The target is a dinitrogenase iron-molybdenum cofactor biosynthesis domain-containing protein from Rhodanobacteraceae.

Target sequence: MKIKALDTIERIFVTCSMTAPSADIGVVELTSAHRRQGYSEIAVHYVIRRDGTVEKGRDESLRGAAAPAHASSSLQVCLIGGLTEFLETKGIFTVMQMDRLKRMASVYGVPLVFGHEPPLLSLKELLKEP

Starting minibinder sequence: MSDYEKLALIFSFDELALMNAPLRKRLKELRAKEEKSKKEKKEIELLKSGINKGGATKMDIIIRESKNQ

This is the structural model for those sequences.
């Protein structure tokens, strides 16, 4: 299975694991889940754990698989979380996760694009303050 | 240890940002030109490569920082 190259980074596409706040998982668990779904390797470039730890996934020279419409031009980042403790889709992300995401966006000078419901802290509030 | 991890121990985030700024400026100038020479097209590829390597090094700094929090 040959994974196509990433052309340019024009956005950071943000997805989530759809897990409860108590699920302490990261790149190891996501890799296993993605391989069970038929991917040869993890579908995203980076994973941000609940405590803000950044873990490397797929090499960023290669296209990710989590955003097929934008795969040629997106750095793909997965936030662990996305559900409430009652498994509802209105889960919040930690301040540490959002701070790391903002810093990653500054590396490339590109916008964040969310492929899930917005976090409790609005994207506008996080991007307003450098 | 990867080459970018090694560079992330040598260069600071701010040093890499200062080093990339003129490369980004030159790349913008060349992309704005309607016609480009063969030499200028090669220069564009070198600029993109250098910018990407600086970016990858900065990402390794972020990863290291995130593990020390």
């Amino acid at each position: 299975m040959k994974i196509k190259a990433l052309d340019t980074i024009e956005r950071i596409f943000v997805t989530c694991s759809m897990t409860a706040p108590s699920a302490d998982i990261g790149v190891v668990e996501l890799t296993s889940a993605h391989r069970r779904q038929g991917y040869s390797e993890i579908a995203v470039h980076y994973v941000i754990r609940r405590d803000g730890t950044v873990e490397k996934g797929r090499d960023e020279s290669l296209r990710g698989a989590a955003a097929p419409a934008h795969a040629s031009s997106s750095l793909q980042v997965c936030l662990i979380g996305g559900l409430t403790e009652f498994l509802e889709t209105k889960g919040i992300f930690t301040v540490m996760q959002m701070d790391r995401l903002k810093r990653m966006a500054s590396v490339y000078g590109v916008p964040l694009v969310f492929g899930h419901e917005p976090p409790l802290l609005s994207l506008k509030e996080l991007l307003k303050e450098p | 240890m990867s080459d970018y991890e090694k560079l992330a121990l040598i260069f600071s985030f701010d040093e890499l940002a200062l080093m990339n700024a003129p490369l980004r400026k030159r790349l913008k100038e060349l992309r704005a030109k309607e016609e480009k020479s063969k030499k200028e097209k090669k220069e564009i590829e070198l600029l993109k490569s250098g910018i990407n390597k600086g970016g990858a090094t900065k990402m390794d700094i972020i990863i290291r920082e995130s593990k020390n929090q």

All structures and effects on binding described here are computed predictions, not laboratory measurements.

In the presence of Q69→Y, predicted binding appears diminished relative to the starting design, our first reference. The binder's terminal Q69 only grazes target R100, and with tyrosine there the binder can no longer be placed reliably. So slight a contact does not explain the loss.

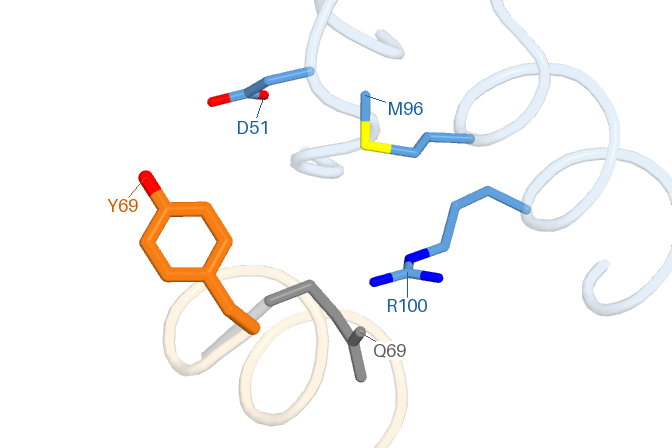
Q69→Y near target D51, M96 and R100, with the old side chain in gray, the new one in orange and target residues in blue. Dashes in these pictures mark polar contacts in a single prediction; the text counts only contacts that most of the models share.

Variant M59→I/E65→N is predicted to behave as a compromised binder. In the reference's third helix, M59 nestles among target Y46, M104, V107 and Y108, while E65 forms a salt bridge with target R103. The candidate's pose is uncertain. Branched isoleucine may fit the hydrophobic patch less well than flexible methionine, and asparagine lacks the charge for the bridge, so either could be responsible.

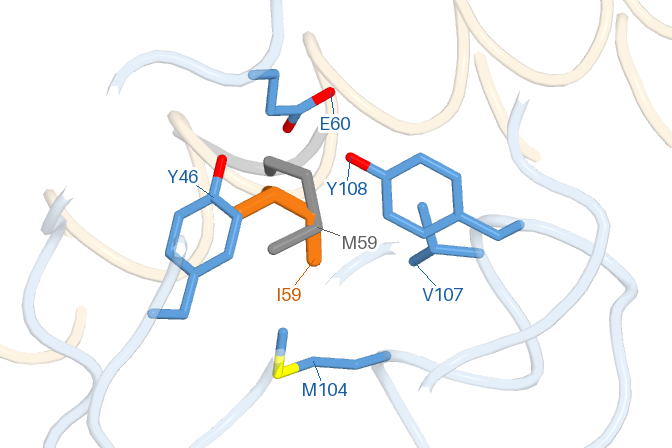
M59→I among target Y46, M104, V107 and Y108.

If the binder receives K58→M, it is expected to bind the target far more strongly. Both side chains reach from the third helix to target V107. The partner is unchanged, so the likely gain is chemical: methionine covers a nonpolar surface without bringing along a charge that needs water. This candidate becomes the reference.

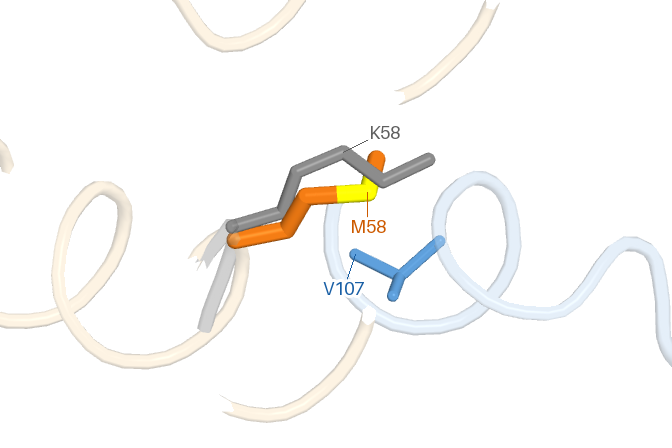
K58→M beside target V107.

In comparison to the reference, the binder carrying G55→Y/E65→N shows a large loss of predicted affinity. Binder G55, in the third helix, hardly reaches target V107 and Y108, whereas tyrosine presses against both and against target I9. Meanwhile, binder R24 loses its hold on target V107 and Y108, suggesting that the ring crowds this region. Binder N65 also trades the bridge to target R103 for a faint touch on target R100. Neither substitution is kept.

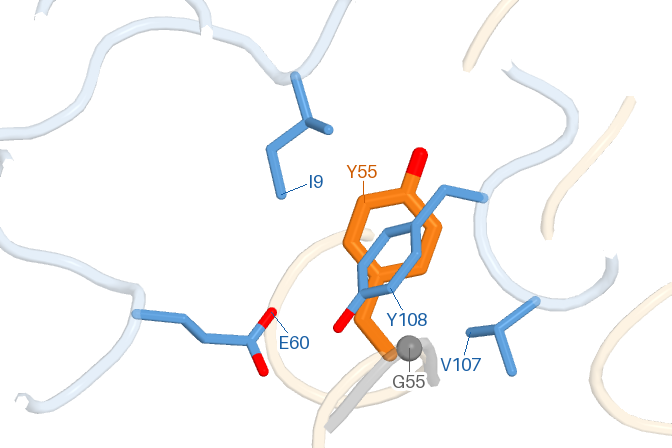
G55→Y near target I9, V107 and Y108.

For mutant E65→Y/Q69→Y, modelled binding is greatly diminished. In the reference, E65 pairs with target R103 and Q69 skims target D51 and T53; the candidate has no dependable pose to compare. Removing the charge pair is a plausible cost, but Q69→Y was already unfavorable alone, so the blame cannot be assigned to binder position 65.

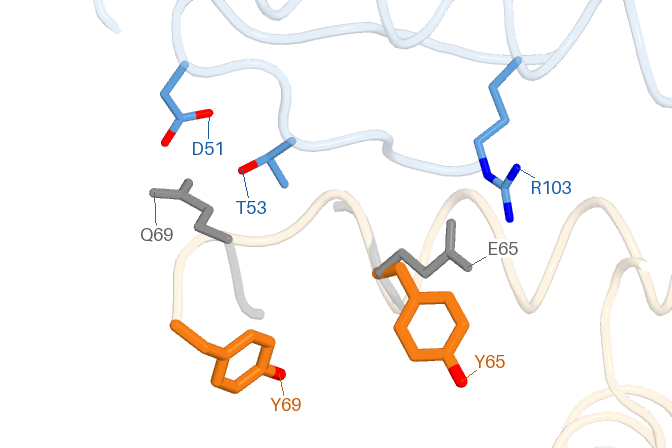
E65→Y/Q69→Y laid onto the reference's pose, with target D51, T53 and R103.

N52→R/G55→A is predicted to be favorable for binding. On the binder's third helix, N52 has no stable partner, while the longer arginine hydrogen-bonds to the backbone of target L6. Alanine turns glycine's marginal contact into packing against target Y108. Its methyl group may fill a small gap, and alanine generally stabilizes helices better than glycine. Their contributions are not separated, and both enter the new reference.

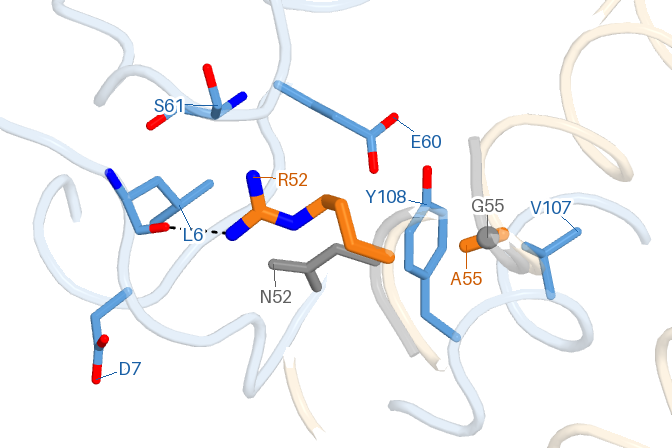
N52→R/G55→A with target L6, D7, E60, V107 and Y108.

With L46→I present, computed binding appears unaffected. Neither side chain at this third-helix position makes steady contact with the target, which probably explains the tolerance. Binder R52 gains a hydrogen bond to the backbone of target E60 without evident benefit, and the reference stands.

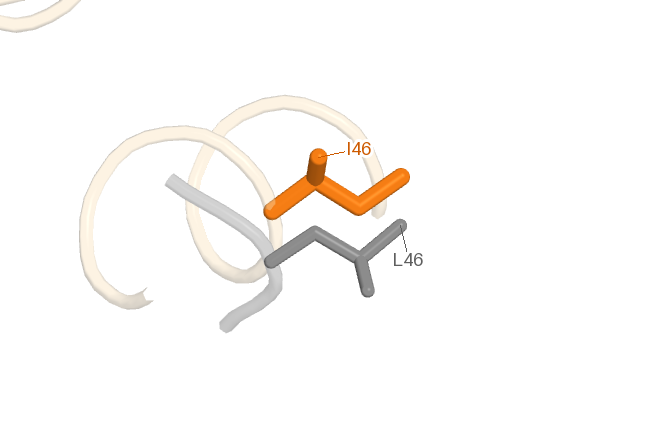
L46→I, with no target residue near enough to be drawn.

Variant K48→W/E65→Y behaves as a severely compromised binder in the prediction. Binder K48, on the third helix, forms a salt bridge with target D7. Tryptophan instead bonds to that residue's backbone and lies along target D7, T8 and I9, while binder R31 loses its contacts with this loop. Binder Y65 finds nothing to replace target R103. The added packing apparently cannot offset the lost charge pairs, and the candidate is dropped.

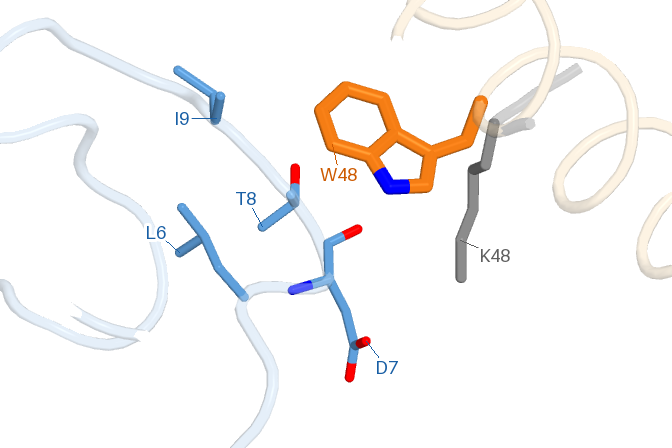
K48→W beside target L6, D7, T8 and I9.

If the binder is given F13→L/R24→K, it is expected to bind about as strongly as the reference, which stays. Both positions lie in the second helix. Binder F13 rests on target R103 and V107, while leucine only brushes R103. Lysine keeps arginine's hydrogen bond to the backbone of target V107 but not its contact with target Y108. Elsewhere, binder R52 engages target I9 and E60, as binder R31 releases target D7 and T8 and binder I62 leaves target M104. These changes may roughly cancel.

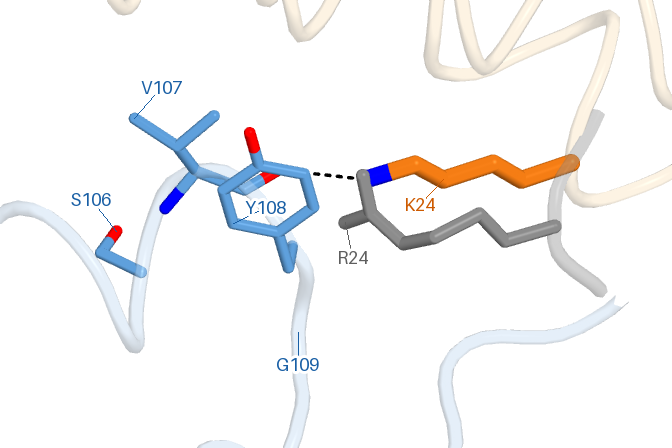
R24→K near target S106, V107, Y108 and G109.

Compared with the reference, the binder carrying R24→K/R31→L shows essentially no change in predicted affinity and is not adopted. Binder K24 again preserves the bond to target V107. Leucine, also in the second helix, gives up arginine's salt bridge with target D7 and its packing against target T8. Either those contacts matter little, or the new reach of binder R52 to target I9 and E60 compensates.

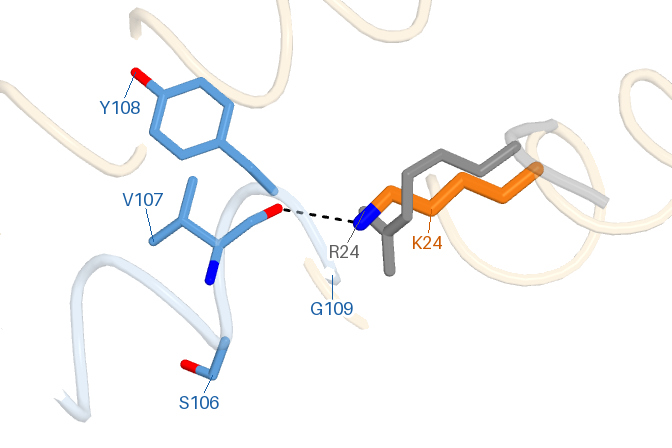
R24→K alongside target V107 and Y108.

For mutant R52→Y/S66→Y, predicted binding is sharply diminished. Binder S66, late in the third helix, fits against target T53, V54 and R100 and hydrogen-bonds to the V54 backbone. Tyrosine abandons target V54, contacting target G52 and T53 and bonding to target R100. Binder Y52 exchanges the bond to target L6 for packing against target E60, and binder I62 loses target M104. A ring may be too large for serine's place beside the target strand, though either substitution could do the damage.

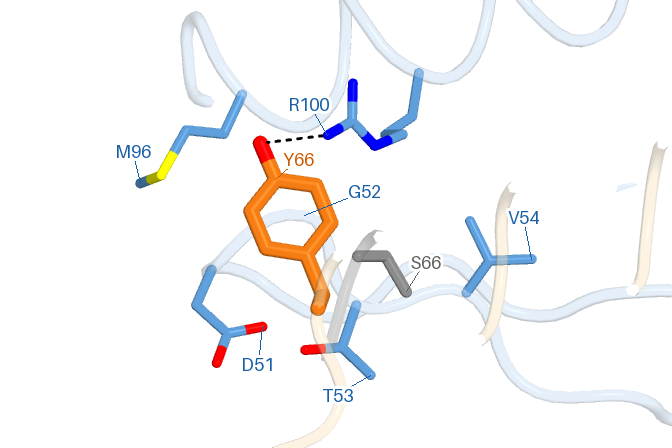
S66→Y among target G52, T53, V54 and R100.

A55→L is computed to be strongly unfavorable for binding. Alanine contacts target Y108, and leucine reaches target V107 as well, so the contacts alone would suggest a gain. This single substitution instead implies that the binder's helix lies too close to the target here to accommodate much more than a methyl group, consistent with the earlier tyrosine candidate. Alanine stays.

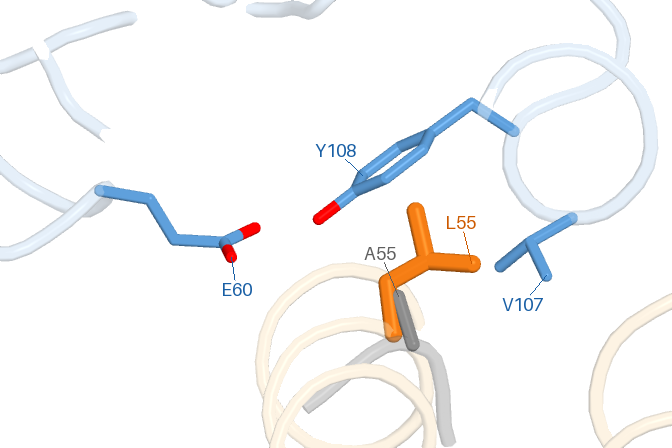
A55→L near target E60, V107 and Y108.

In the presence of A55→P/M58→V, modelled binding appears much diminished. Proline touches target V107 and Y108, and valine still meets target V107. However, binder R24 leaves those residues for the backbone of target I9, and binder R31 loses target T8. Proline probably distorts the third helix, and the shorter valine may cover its partner less well than methionine. Both are discarded.

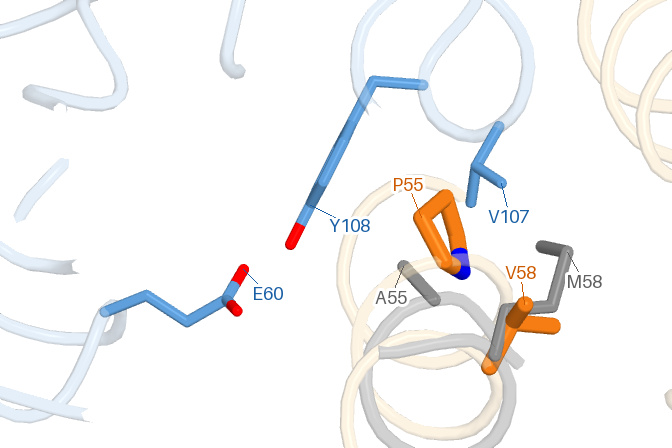
A55→P/M58→V with target E60, V107 and Y108.

Variant R24→K/R52→K is predicted to behave much like the reference, which is retained. Binder K24 holds the backbone of target V107, but binder K52 loses the bond to target L6, and binder R31 and K48 both disengage from target D7. This tolerance suggests that the target loop is a secondary site. It also hints, without proof, that alanine mattered in the earlier N52→R/G55→A gain.

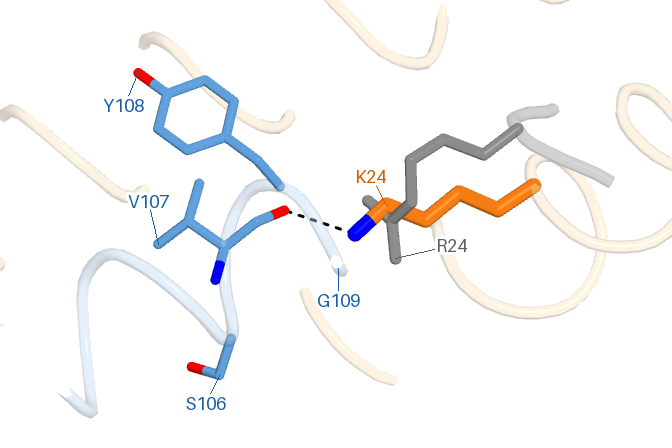
R24→K beside the target segment from S106 to G109.

If the binder takes R24→K/R31→E, it is expected to bind about as strongly as before. Lysine maintains the bond to target V107. Glutamate reverses the charge that paired with target D7 and finds no steady partner, and binder K48 loses its bridge to D7 too. Binder R52 picks up target I9 and E60. Charge pairing with target D7 again looks dispensable, and the reference is unchanged.

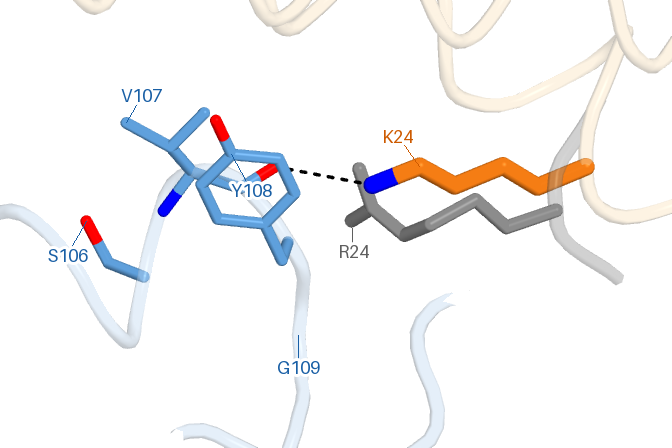
R24→K with target V107, Y108 and G109.

In comparison to the reference, the binder carrying R24→K/D60→E shows a gain in predicted affinity. Binder D60, in the third helix, has no stable contact, whereas glutamate, one methylene longer, forms a salt bridge with target K56. Binder K24 keeps the bond to target V107, binder R52 gains target I9 and E60, and binder R31 loses target D7 and T8. Those rearrangements also occur in neutral R24→K candidates, making the new bridge the likelier cause, although D60→E is not tested alone. Both substitutions enter the reference.

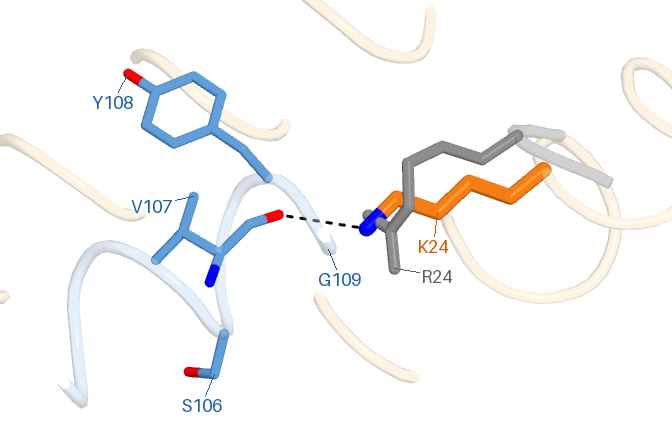
R24→K next to target S106, V107 and Y108.

For mutant R52→Y/I62→Y, computed binding is greatly diminished. Binder R52 now bonds to the backbones of target L6, D7 and E60, lies against target I9 and pairs with the charge of target E60. Binder I62 sits against target R103 and M104. The candidate cannot be positioned with confidence, so we can only infer that tyrosine poorly replaces arginine's polar network, crowds isoleucine's site, or both.

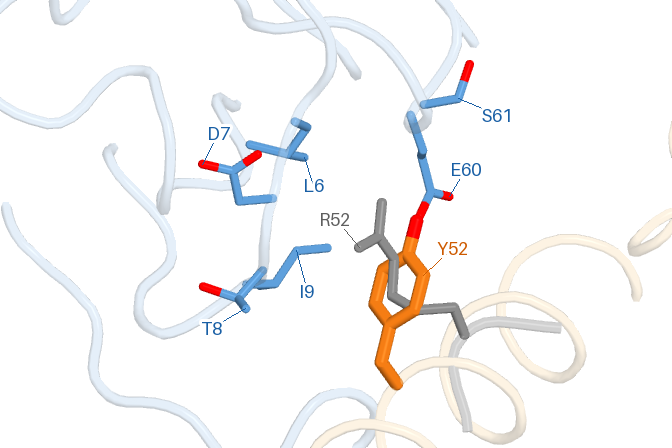
R52→Y near target L6, D7, I9 and E60.

R52→I/I62→K is predicted to be highly unfavorable for binding, and no reliable pose emerges. Isoleucine's side chain cannot supply arginine's hydrogen bonds or salt bridge. Lysine would put a positive charge beside target R103 and the nonpolar M104. Since an earlier candidate tolerated losing the contact at binder position 52, suspicion leans toward I62→K, though this pair cannot settle it.

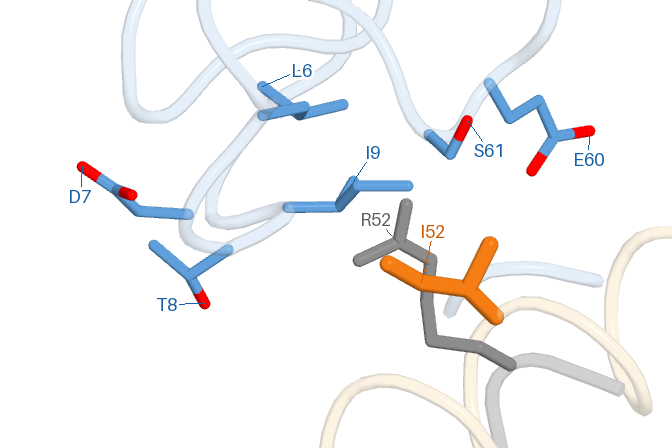
R52→I near target L6, D7, I9 and E60.

In the presence of I62→V/Q69→N, predicted binding appears unaffected. Valine keeps contact with target R103 but falls short of target M104. Asparagine retains the hydrogen bond that binder Q69 now makes to target R100 and adds one to the backbone of target D51. Binder R52 loses its packing against target I9 and its bridge to target E60. A smaller nonpolar residue seems acceptable at binder position 62, at least in this pairing, but the reference stays.

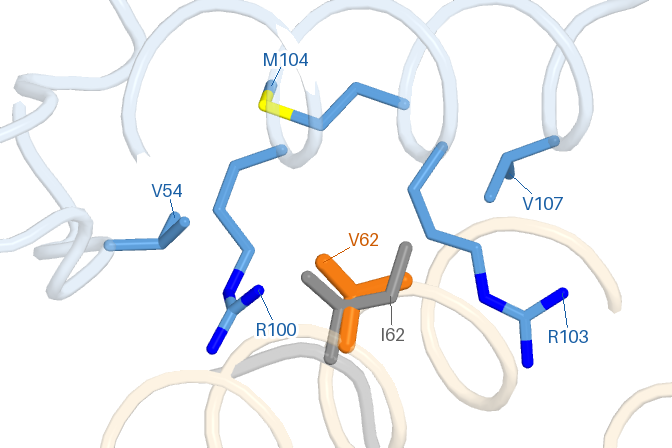
I62→V among target V54, R100, R103, M104 and V107.

The best design overall carries R24→K/N52→R/G55→A/K58→M/D60→E. It has a confidently modelled interface and is predicted to bind far better than the start.

Final sequence: MSDYEKLALIFSFDELALMNAPLKKRLKELRAKEEKSKKEKKEIELLKSGIRKGAATMMEIIIRESKNQ

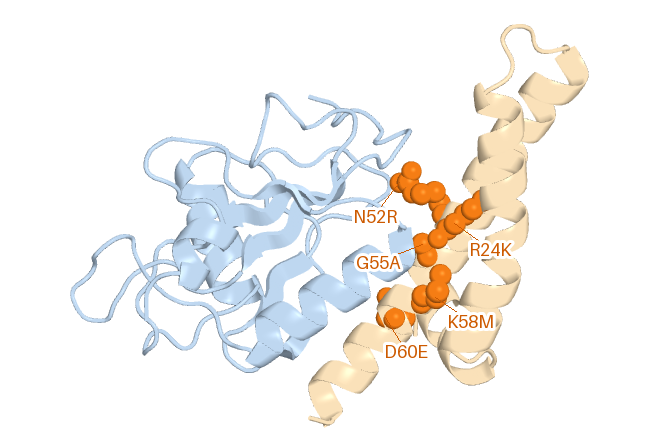
The final complex, with the target in pale blue, the binder in pale orange and side chains that differ from the start as orange spheres.

The predictions favor a binder helix that lays a closely fitting nonpolar face over target Y46, M104, V107 and Y108. On the binder, that means a small residue such as alanine at 55, methionine at 58 and 59, and a compact aliphatic residue at 62, with I63 against target V54 and K56. The clearest evidence is for positions 55 and 58, where single substitutions have large predicted effects.

Around this core, the favored design pairs binder E60 with target K56 and binder E65 with target R103. Binder S66 bonds to the backbone of target V54, and lysine or arginine at binder position 24 bonds to that of target V107. Arginine suits binder position 52, with lysine tolerated in the pairing tried, while binder positions 13, 31 and 46 accept the changes sampled.

The predictions argue against bulk at binder position 55, lysine at 58 and tyrosine at 69. Less directly, paired substitutions warn against proline at 55, tyrosine or lysine at 62, tyrosine at 66, and removing the charge at 52 or 65. On this target, a larger side chain that touches more residues can still weaken predicted binding.